Biochemist: One leucine on a strand of the target sits right against the nanobody's CDR2 loop. What proteins are we looking at?

The target is an archaeal Holliday junction resolvase from Nitrososphaerales: MVCLGSAYVRGRSAEYWVKGLLEDQGYLVIRSAASHTPIDLLAAKDGVRLAVQVKVKSRFTKEEKSELMKWAKHFEAKPILATKNRGRWVLKEVV

The starting nanobody reads: DVQLQASGGGSVQAGGSLRLSCVASQNLSPPTEMGWYRQVPGSQRERVALILGEVKHYAGSVEGRFTISRDNAKNSIYLQMNNLKPEDSAVYYCRADYRGSYWGQGTQVTVSS

This is the structural model for those sequences.
């Protein structure tokens, strides 16, 4: 039985939602397991690679930014932060 | 079906600028990916610039010179092309990706020495 009210479950639902949004754009997407990596989703299409971290309500720390950029560099992917603003998902490149 | 109409092409001397526009027939709100491709006769279309939400991608040959932007209220994307070079001469096509790919008709860009 899945506990639908927990923050852990809500965080995973967000990752699945963002995965679906990228798939609708024609990206092939894999979702990272709970592996303590900065990448929640790795997506690729036509020579474009995205390393995506999904954030629902917690702030994006300088440490998290540094780790995401490091991992994205080694995957030759753009580091992307996905956040939910007023019910809409926004994708931004981390710089 | 989504219909895309590209415009803004023309002839310009090297070093000049042009701004391309692409209007979609219906609302293509984010996160619909849109972009610009270009083709010279005898070659495959090549990616020039993409925009997905606030994320932008550029071909290495145009990075720093071209800027893609999006106006969701006008269902439009734009390509500002600065410091144009003869090798930028091509037919430019806009594209939208949403559960399929949709292409606009091309607009010719010609850059003379």
């Amino acid at each position: 039985m899945v506990c639908l009210g927990s923050a852990y479950v809500r965080g995973r639902s967000a990752e699945y939602w963002v995965k679906g949004l990228l798939e609708d754009q024609g990206y092939l997407v894999i979702r990272s397991a709970a592996s303590h990596t900065p990448i929640d989703l790795l997506a690729a299409k036509d020579g474009v690679r995205l390393a995506v971290q999904v954030k629902v309500k917690s702030r994006f720390t300088k440490e998290e930014k540094s780790e995401l950029m490091k991992w994205a560099k080694h995957f030759e992917a753009k580091p992307i932060l996905a956040t939910k603003n007023r019910g809409r998902w926004v994708l931004k490149e981390v710089v | 079906d989504v219909q895309l109409q590209a415009s803004g092409g023309g002839s310009v001397q090297a070093g000049g600028s042009l701004r391309l526009s692409c209007v979609a027939s219906q609302n293509l709100s984010p996160p619909t990916e849109m972009g610009w491709y270009r083709q010279v006769p005898g070659s495959q279309r090549e990616r020039v610039a993409l925009i997905l939400g606030e994320v932008k991608h550029y071909a290495g040959s145009v990075e720093g010179r071209f800027t893609i932007s999006r106006d969701n209220a006008k269902n439009s994307i734009y390509l500002q092309m600065n410091n144009l070079k003869p090798e930028d001469s091509a037919v430019y096509y806009c594209r939208a990706d949403y559960r399929g790919s949709y292409w606009g008709q091309g607009t010719q860009v010609t850059v003379s020495s």

Structural biologist: That leucine is the target's Leu91, in a site made of strands, a helix and loops. All structures and binding outcomes here are computed, not measured. Numbering runs sequentially along each chain, not by an antibody scheme.

Biochemist: Take Glu33Tyr, in the binder's CDR1. The glutamate forms a salt bridge with the target's Lys45 and hydrogen bonds with Tyr27 and, through backbone, Gln25.

Structural biologist: It is expected to be a weaker binder, and it cannot be placed reliably. Tyrosine is bulkier and neutral, so it probably cannot replace the carboxylate beside Lys45.

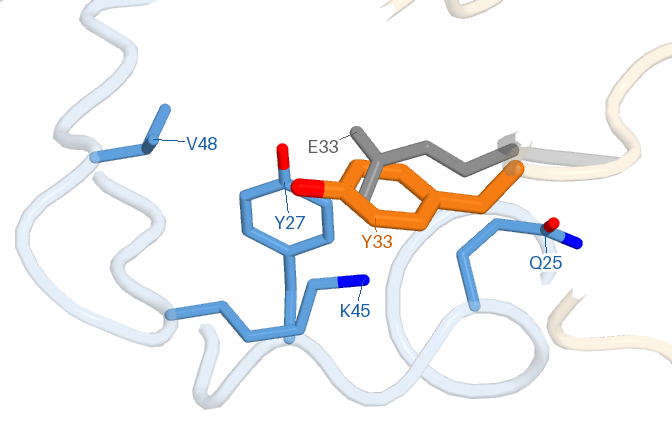
Glu33Tyr overlaid on the earlier pose near Gln25, Tyr27 and Lys45, with the old side chain gray, the new one orange and target residues blue. Throughout, dashed lines are the polar contacts of just the one model drawn; some don't hold up in repeat predictions, and the text doesn't count them.

Biochemist: What about Leu50Tyr in CDR2, where the leucine just grazes the target's Val48?

Structural biologist: The prediction is about level, so the starting design remains the current lead. The ring rests on Val48 and the binder's Arg47 gains a salt bridge to the target's Asp46, but binder Glu33 stops leaning on Tyr27. These changes may cancel.

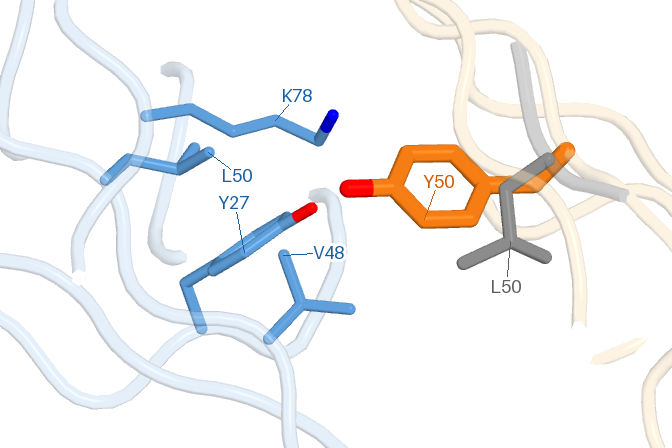
Leu50Tyr with the target's Tyr27, Val48 and Lys78.

Biochemist: Glu54 of CDR2 lies against the target's Lys92 and shares a backbone hydrogen bond with Leu91. How does Glu54Tyr fare?

Structural biologist: It comes out behind in the prediction, with its placement uncertain. Tyrosine could make the same backbone bond, so the side chain presumably matters: a slim, acidic one may suit the neighboring lysine better.

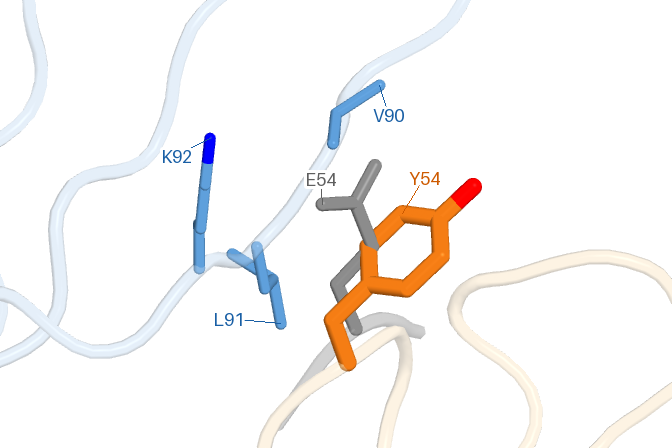
Glu54Tyr beside the target's Val90, Leu91 and Lys92.

Biochemist: And Leu52Phe? That CDR2 leucine nestles against the target's Gln25, Tyr27 and Leu91.

Structural biologist: Weaker binding is expected, and no dependable arrangement emerges. Phenylalanine is also hydrophobic, which suggests that shape matters here.

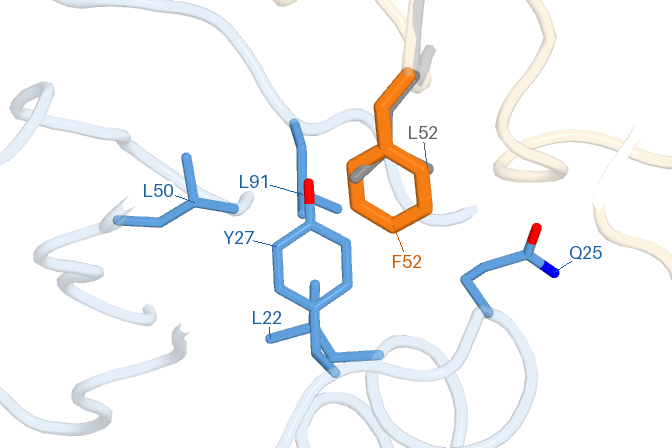
Leu52Phe among the target's Gln25, Tyr27 and Leu91.

Biochemist: In CDR1, Pro31 rests on Leu21 of the target's helix. What does Pro31Lys do?

Structural biologist: This variant falls behind in the prediction and has no trustworthy position. A flexible, charged side chain is plausibly a poor partner for that nonpolar surface.

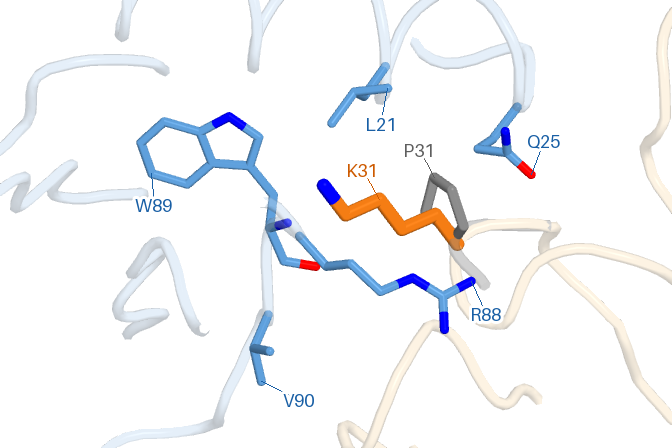
Pro31Lys overlaid on the earlier pose near the target's Leu21, Arg88 and Trp89.

Biochemist: Its neighbor Pro30 only brushes the target's Arg88. How about Pro30Phe?

Structural biologist: Predicted binding is essentially unchanged, and the swap is not kept. The ring reaches the target's Trp89, Val90 and Leu91, but binder Leu52 loses touch with Tyr27, and binder Arg95 approaches the similarly charged Lys45. That may offset the added contact.

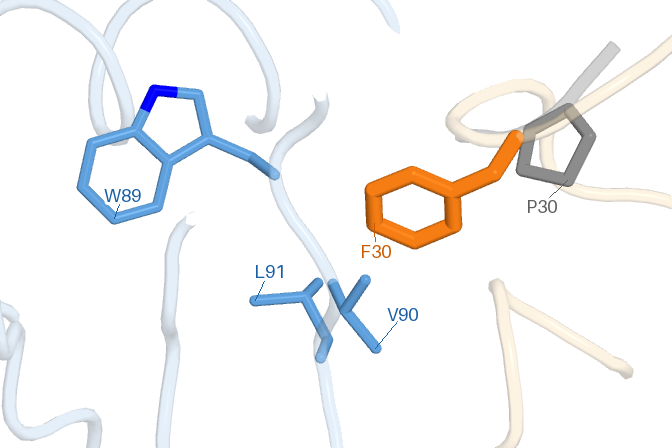
Pro30Phe with the target's Trp89, Val90 and Leu91.

Biochemist: Back to the leucine between the target's Gln25, Tyr27 and Leu91: Leu52Met?

Structural biologist: It is expected to be a weaker binder, with no clear docking. Since both a ring and an unbranched chain lose ground, leucine's compact branching seems to fit this setting best.

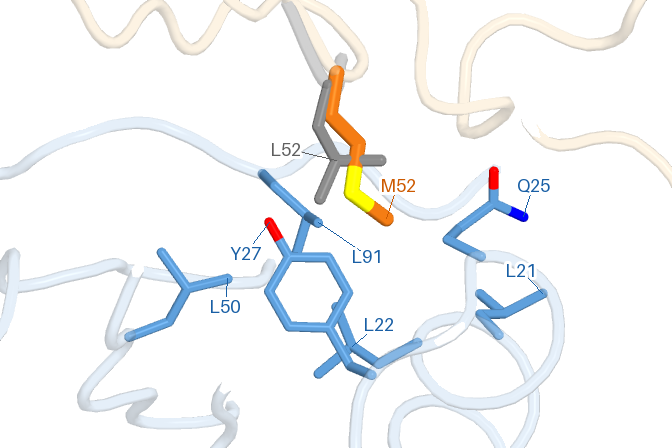
Leu52Met overlaid on the earlier pose among the target's Gln25, Tyr27 and Leu91.

Biochemist: Lys56, in CDR2, makes only glancing contact with the target's Lys78 and Glu93. What happens with Lys56Ser?

Structural biologist: The prediction puts it behind and leaves its position unresolved. Such faint contacts do not explain the drop.

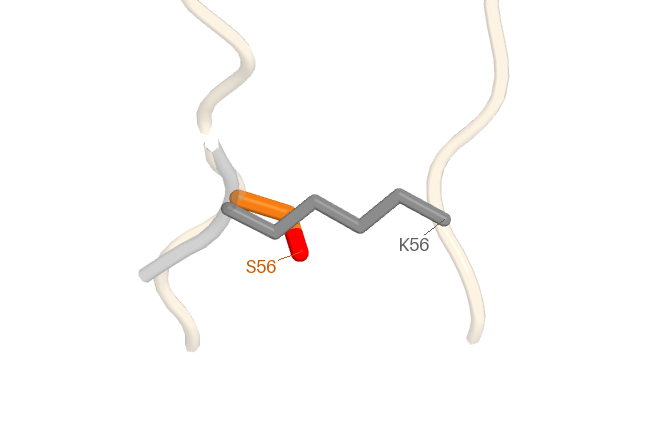
Lys56Ser, with no target residue close enough to be drawn.

Biochemist: In CDR3, Arg99 lies against the target's Asp24, with a salt bridge and a backbone hydrogen bond. What of Arg99Gly?

Structural biologist: Expect a weaker binder, without a settled placement. Glycine removes the charge partner for Asp24 and may also loosen the loop.

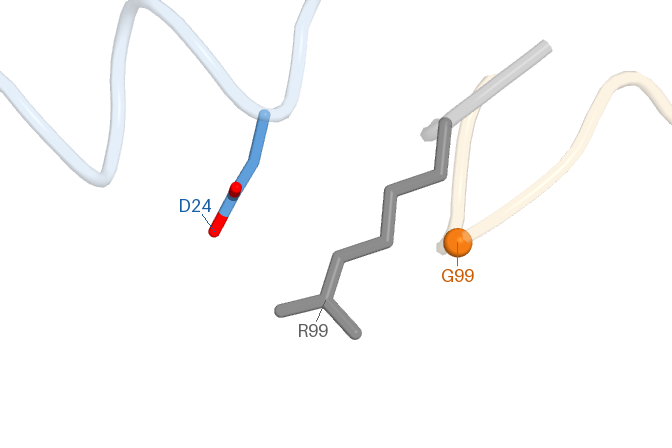
Arg99Gly beside the target's Asp24.

Biochemist: And Arg95Pro, at the base of CDR3? The arginine scarcely reaches the target's Asp46.

Structural biologist: It comes out behind in the prediction, and the complex is uncertain. Proline restricts the backbone and lacks an amide hydrogen, so it may distort the loop's support.

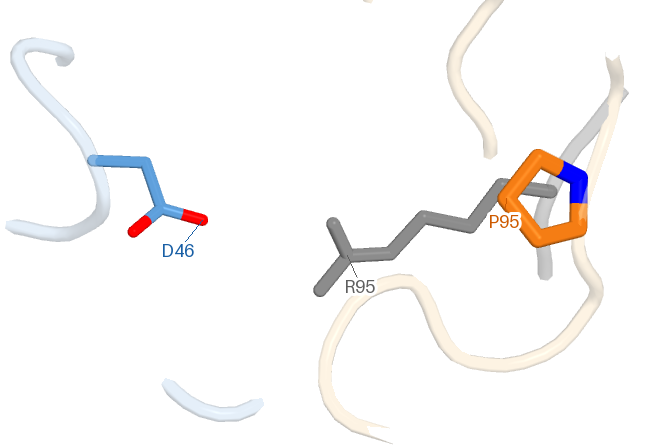
Arg95Pro overlaid on the earlier pose near the target's Asp46.

Biochemist: Gly53 in CDR2 has only a light touch on the target's Leu91. What about Gly53Ser?

Structural biologist: This one is expected to be a stronger binder and becomes the current lead. Serine sits against Leu91 and hydrogen bonds to its backbone. A small hydroxyl-bearing side chain seems well suited to that strand, even though binder Arg95 moves near the target's positive Lys45.

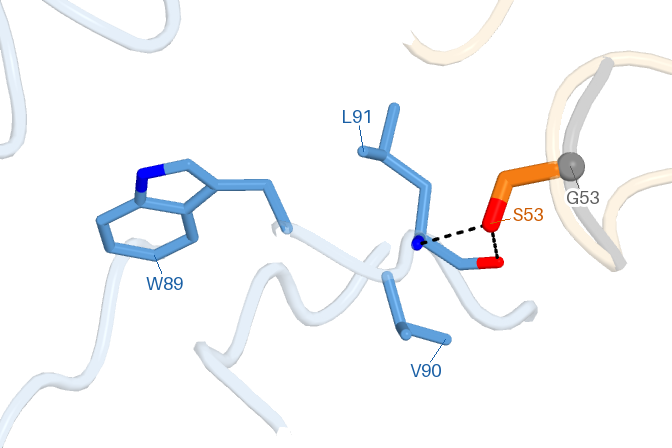
Gly53Ser with the target's Trp89, Val90 and Leu91.

Biochemist: With Ser53 in place, consider Val55Ile. The valine contacts the target's Ile80, Leu91 and Lys92.

Structural biologist: It roughly ties in the prediction, so valine stays. Isoleucine meets the same residues, while binder Leu52 loses contact with Leu91. The extra carbon apparently adds little.

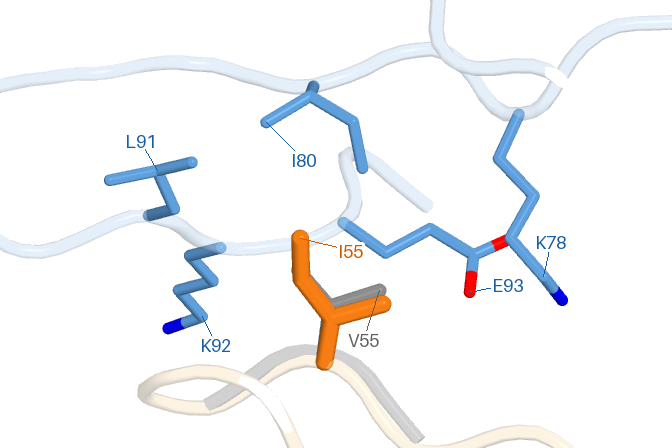
Val55Ile among the target's Ile80, Leu91 and Lys92.

Biochemist: What about Glu33Leu, replacing the glutamate that bonds with the target's Gln25, Tyr27 and Lys45?

Structural biologist: It comes out far behind in the prediction and cannot be docked convincingly. Leucine's side chain offers neither charge nor hydrogen bonding. Taken with the tyrosine variant, this points to the carboxylate as the important feature.

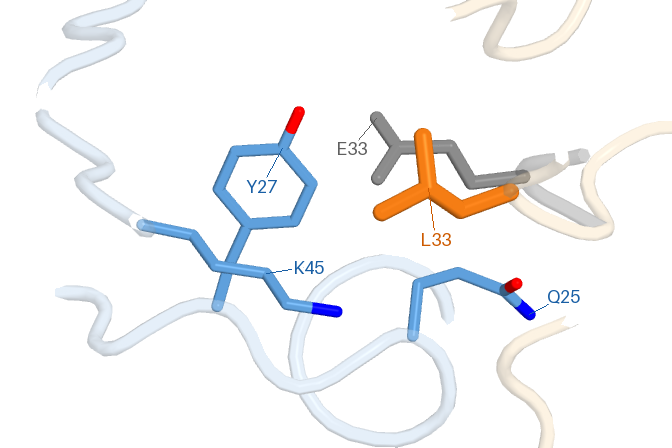
Glu33Leu near the target's Gln25, Tyr27 and Lys45.

Biochemist: In the current lead, Glu54 lies along the target's Val90 and Lys92 and keeps its backbone bond to Leu91. How does Glu54Asp do?

Structural biologist: A much weaker binder is expected, with its orientation in doubt. Aspartate keeps the charge, so charge alone is not enough. With tyrosine also behind, glutamate's length and flexibility probably matter for lying along this strand.

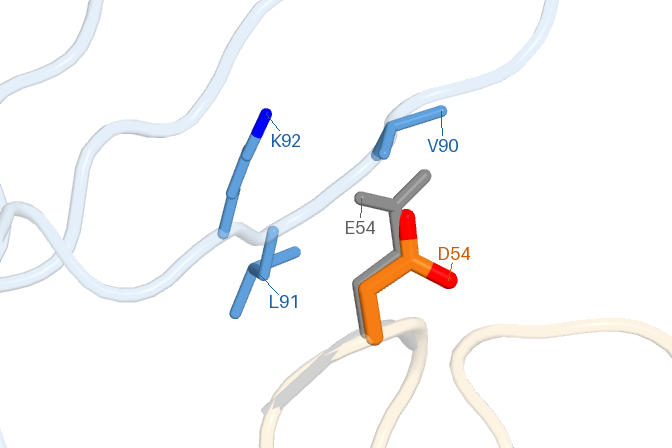
Glu54Asp beside the target's Val90, Leu91 and Lys92.

Biochemist: And Ser53Lys, at the serine that touches the target's Leu91 and bonds to its backbone?

Structural biologist: The prediction places it far behind, with no credible binding geometry. Lysine gives up the hydroxyl and is probably too long for a spot that accommodates glycine or serine.

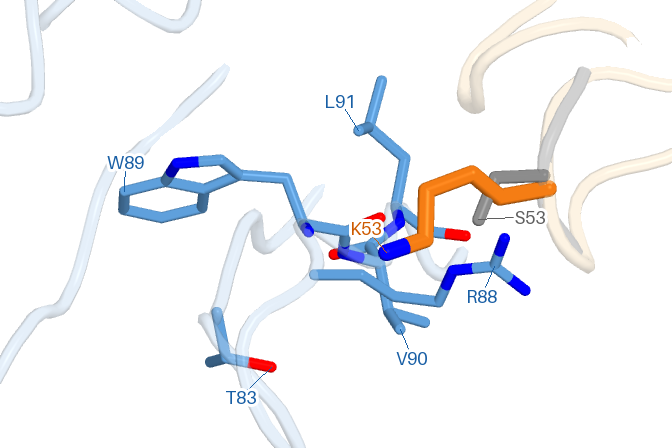
Ser53Lys overlaid on the earlier pose near the target's Arg88, Trp89 and Leu91.

Biochemist: His57 of CDR2 leans on the target's Val48 and Lys78. What does His57Ile give?

Structural biologist: It comes out ahead in the prediction and is carried forward with Ser53. Isoleucine has the same partners, so the contacts alone do not explain the gain. An aliphatic side chain may simply match valine and the carbon stem of lysine better than a polar ring does.

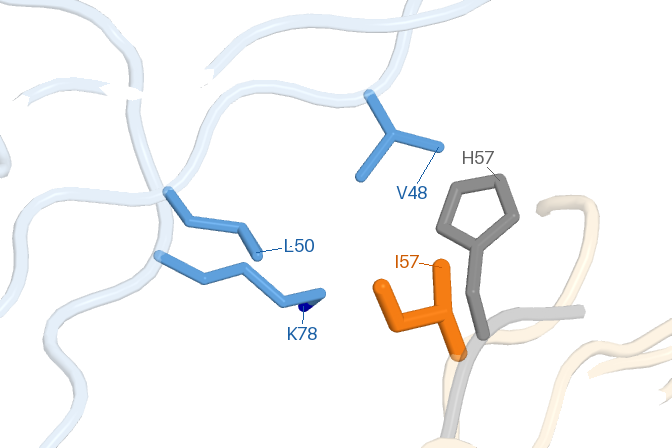
His57Ile with the target's Val48, Leu50 and Lys78.

Biochemist: How about Pro31Tyr/Thr32Asn/Asp97Gln? On the target, Pro31 contacts Leu21, Thr32 skims Gln25, and Asp97 of CDR3 touches Gln25 and forms a salt bridge with Lys45.

Structural biologist: The variant is expected to be a stronger binder, and all its swaps join the current lead. Tyr31 lies against the target's Trp17, Leu21 and Trp89, hydrogen bonds to Trp89's backbone, and makes a backbone hydrogen bond with Gln25. Asn32 still only skims Gln25, while Gln97 keeps its Gln25 contact without the salt bridge.

Elsewhere, binder Glu33 settles against Gln25 and Val55 gains a backbone bond with Leu91. Binder Leu52 lets go of Tyr27 and Leu91, and Arg95 loses a salt bridge to Asp46. An aromatic ring plausibly suits the tryptophan-lined patch, but the swaps come together, so none can take the credit alone.

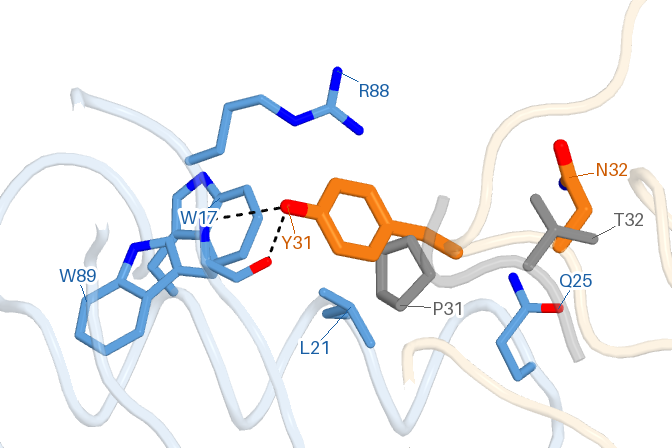
Pro31Tyr and Thr32Asn with the target's Trp17, Leu21, Gln25 and Trp89.

Biochemist: Which design is best overall?

Structural biologist: The one carrying Pro31Tyr/Thr32Asn/Gly53Ser/His57Ile/Asp97Gln. It comes out far ahead of the start in the prediction, with a confidently modelled interface.

Its sequence is: DVQLQASGGGSVQAGGSLRLSCVASQNLSPYNEMGWYRQVPGSQRERVALILSEVKIYAGSVEGRFTISRDNAKNSIYLQMNNLKPEDSAVYYCRAQYRGSYWGQGTQVTVSS

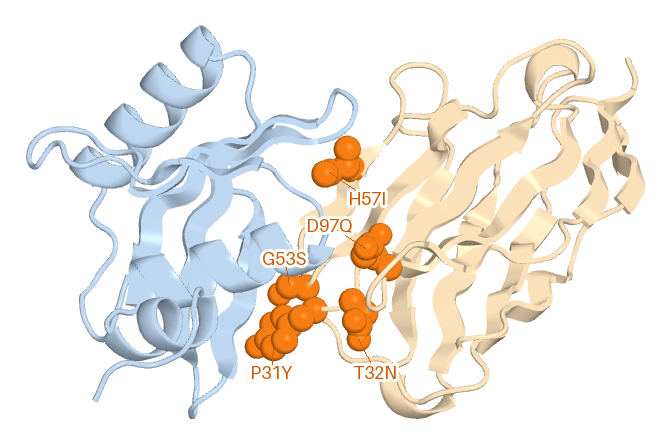
The final complex, with the target pale blue, the binder pale orange and side chains that differ from the start as orange spheres.

Biochemist: So what does this target want from a binder?

Structural biologist: The predictions favor a CDR2 that hydrogen bonds to the backbone of the target's Leu91, with a small serine at binder position 53, glutamate at 54 and valine or isoleucine at 55. They favor isoleucine at 57, against the target's Val48 and Lys78, and glutamate at 33, facing Tyr27 and Lys45. Tyrosine at 31 covers the target's Trp17, Leu21 and Trp89, though its support comes only from a combined variant. The binder's framework Arg47 adds a hydrogen bond to the backbone of Asp46.

The predictions disfavor lysine at 31 or 53, a neutral replacement at 33, and a shorter or aromatic side chain at 54. They also favor keeping the binder's Leu52, Lys56, Arg95 and Arg99 over the replacements tried, although these are not prominent attractive contacts in the final complex. Extra aromatic bulk at 30 or 50 adds contact but no predicted gain.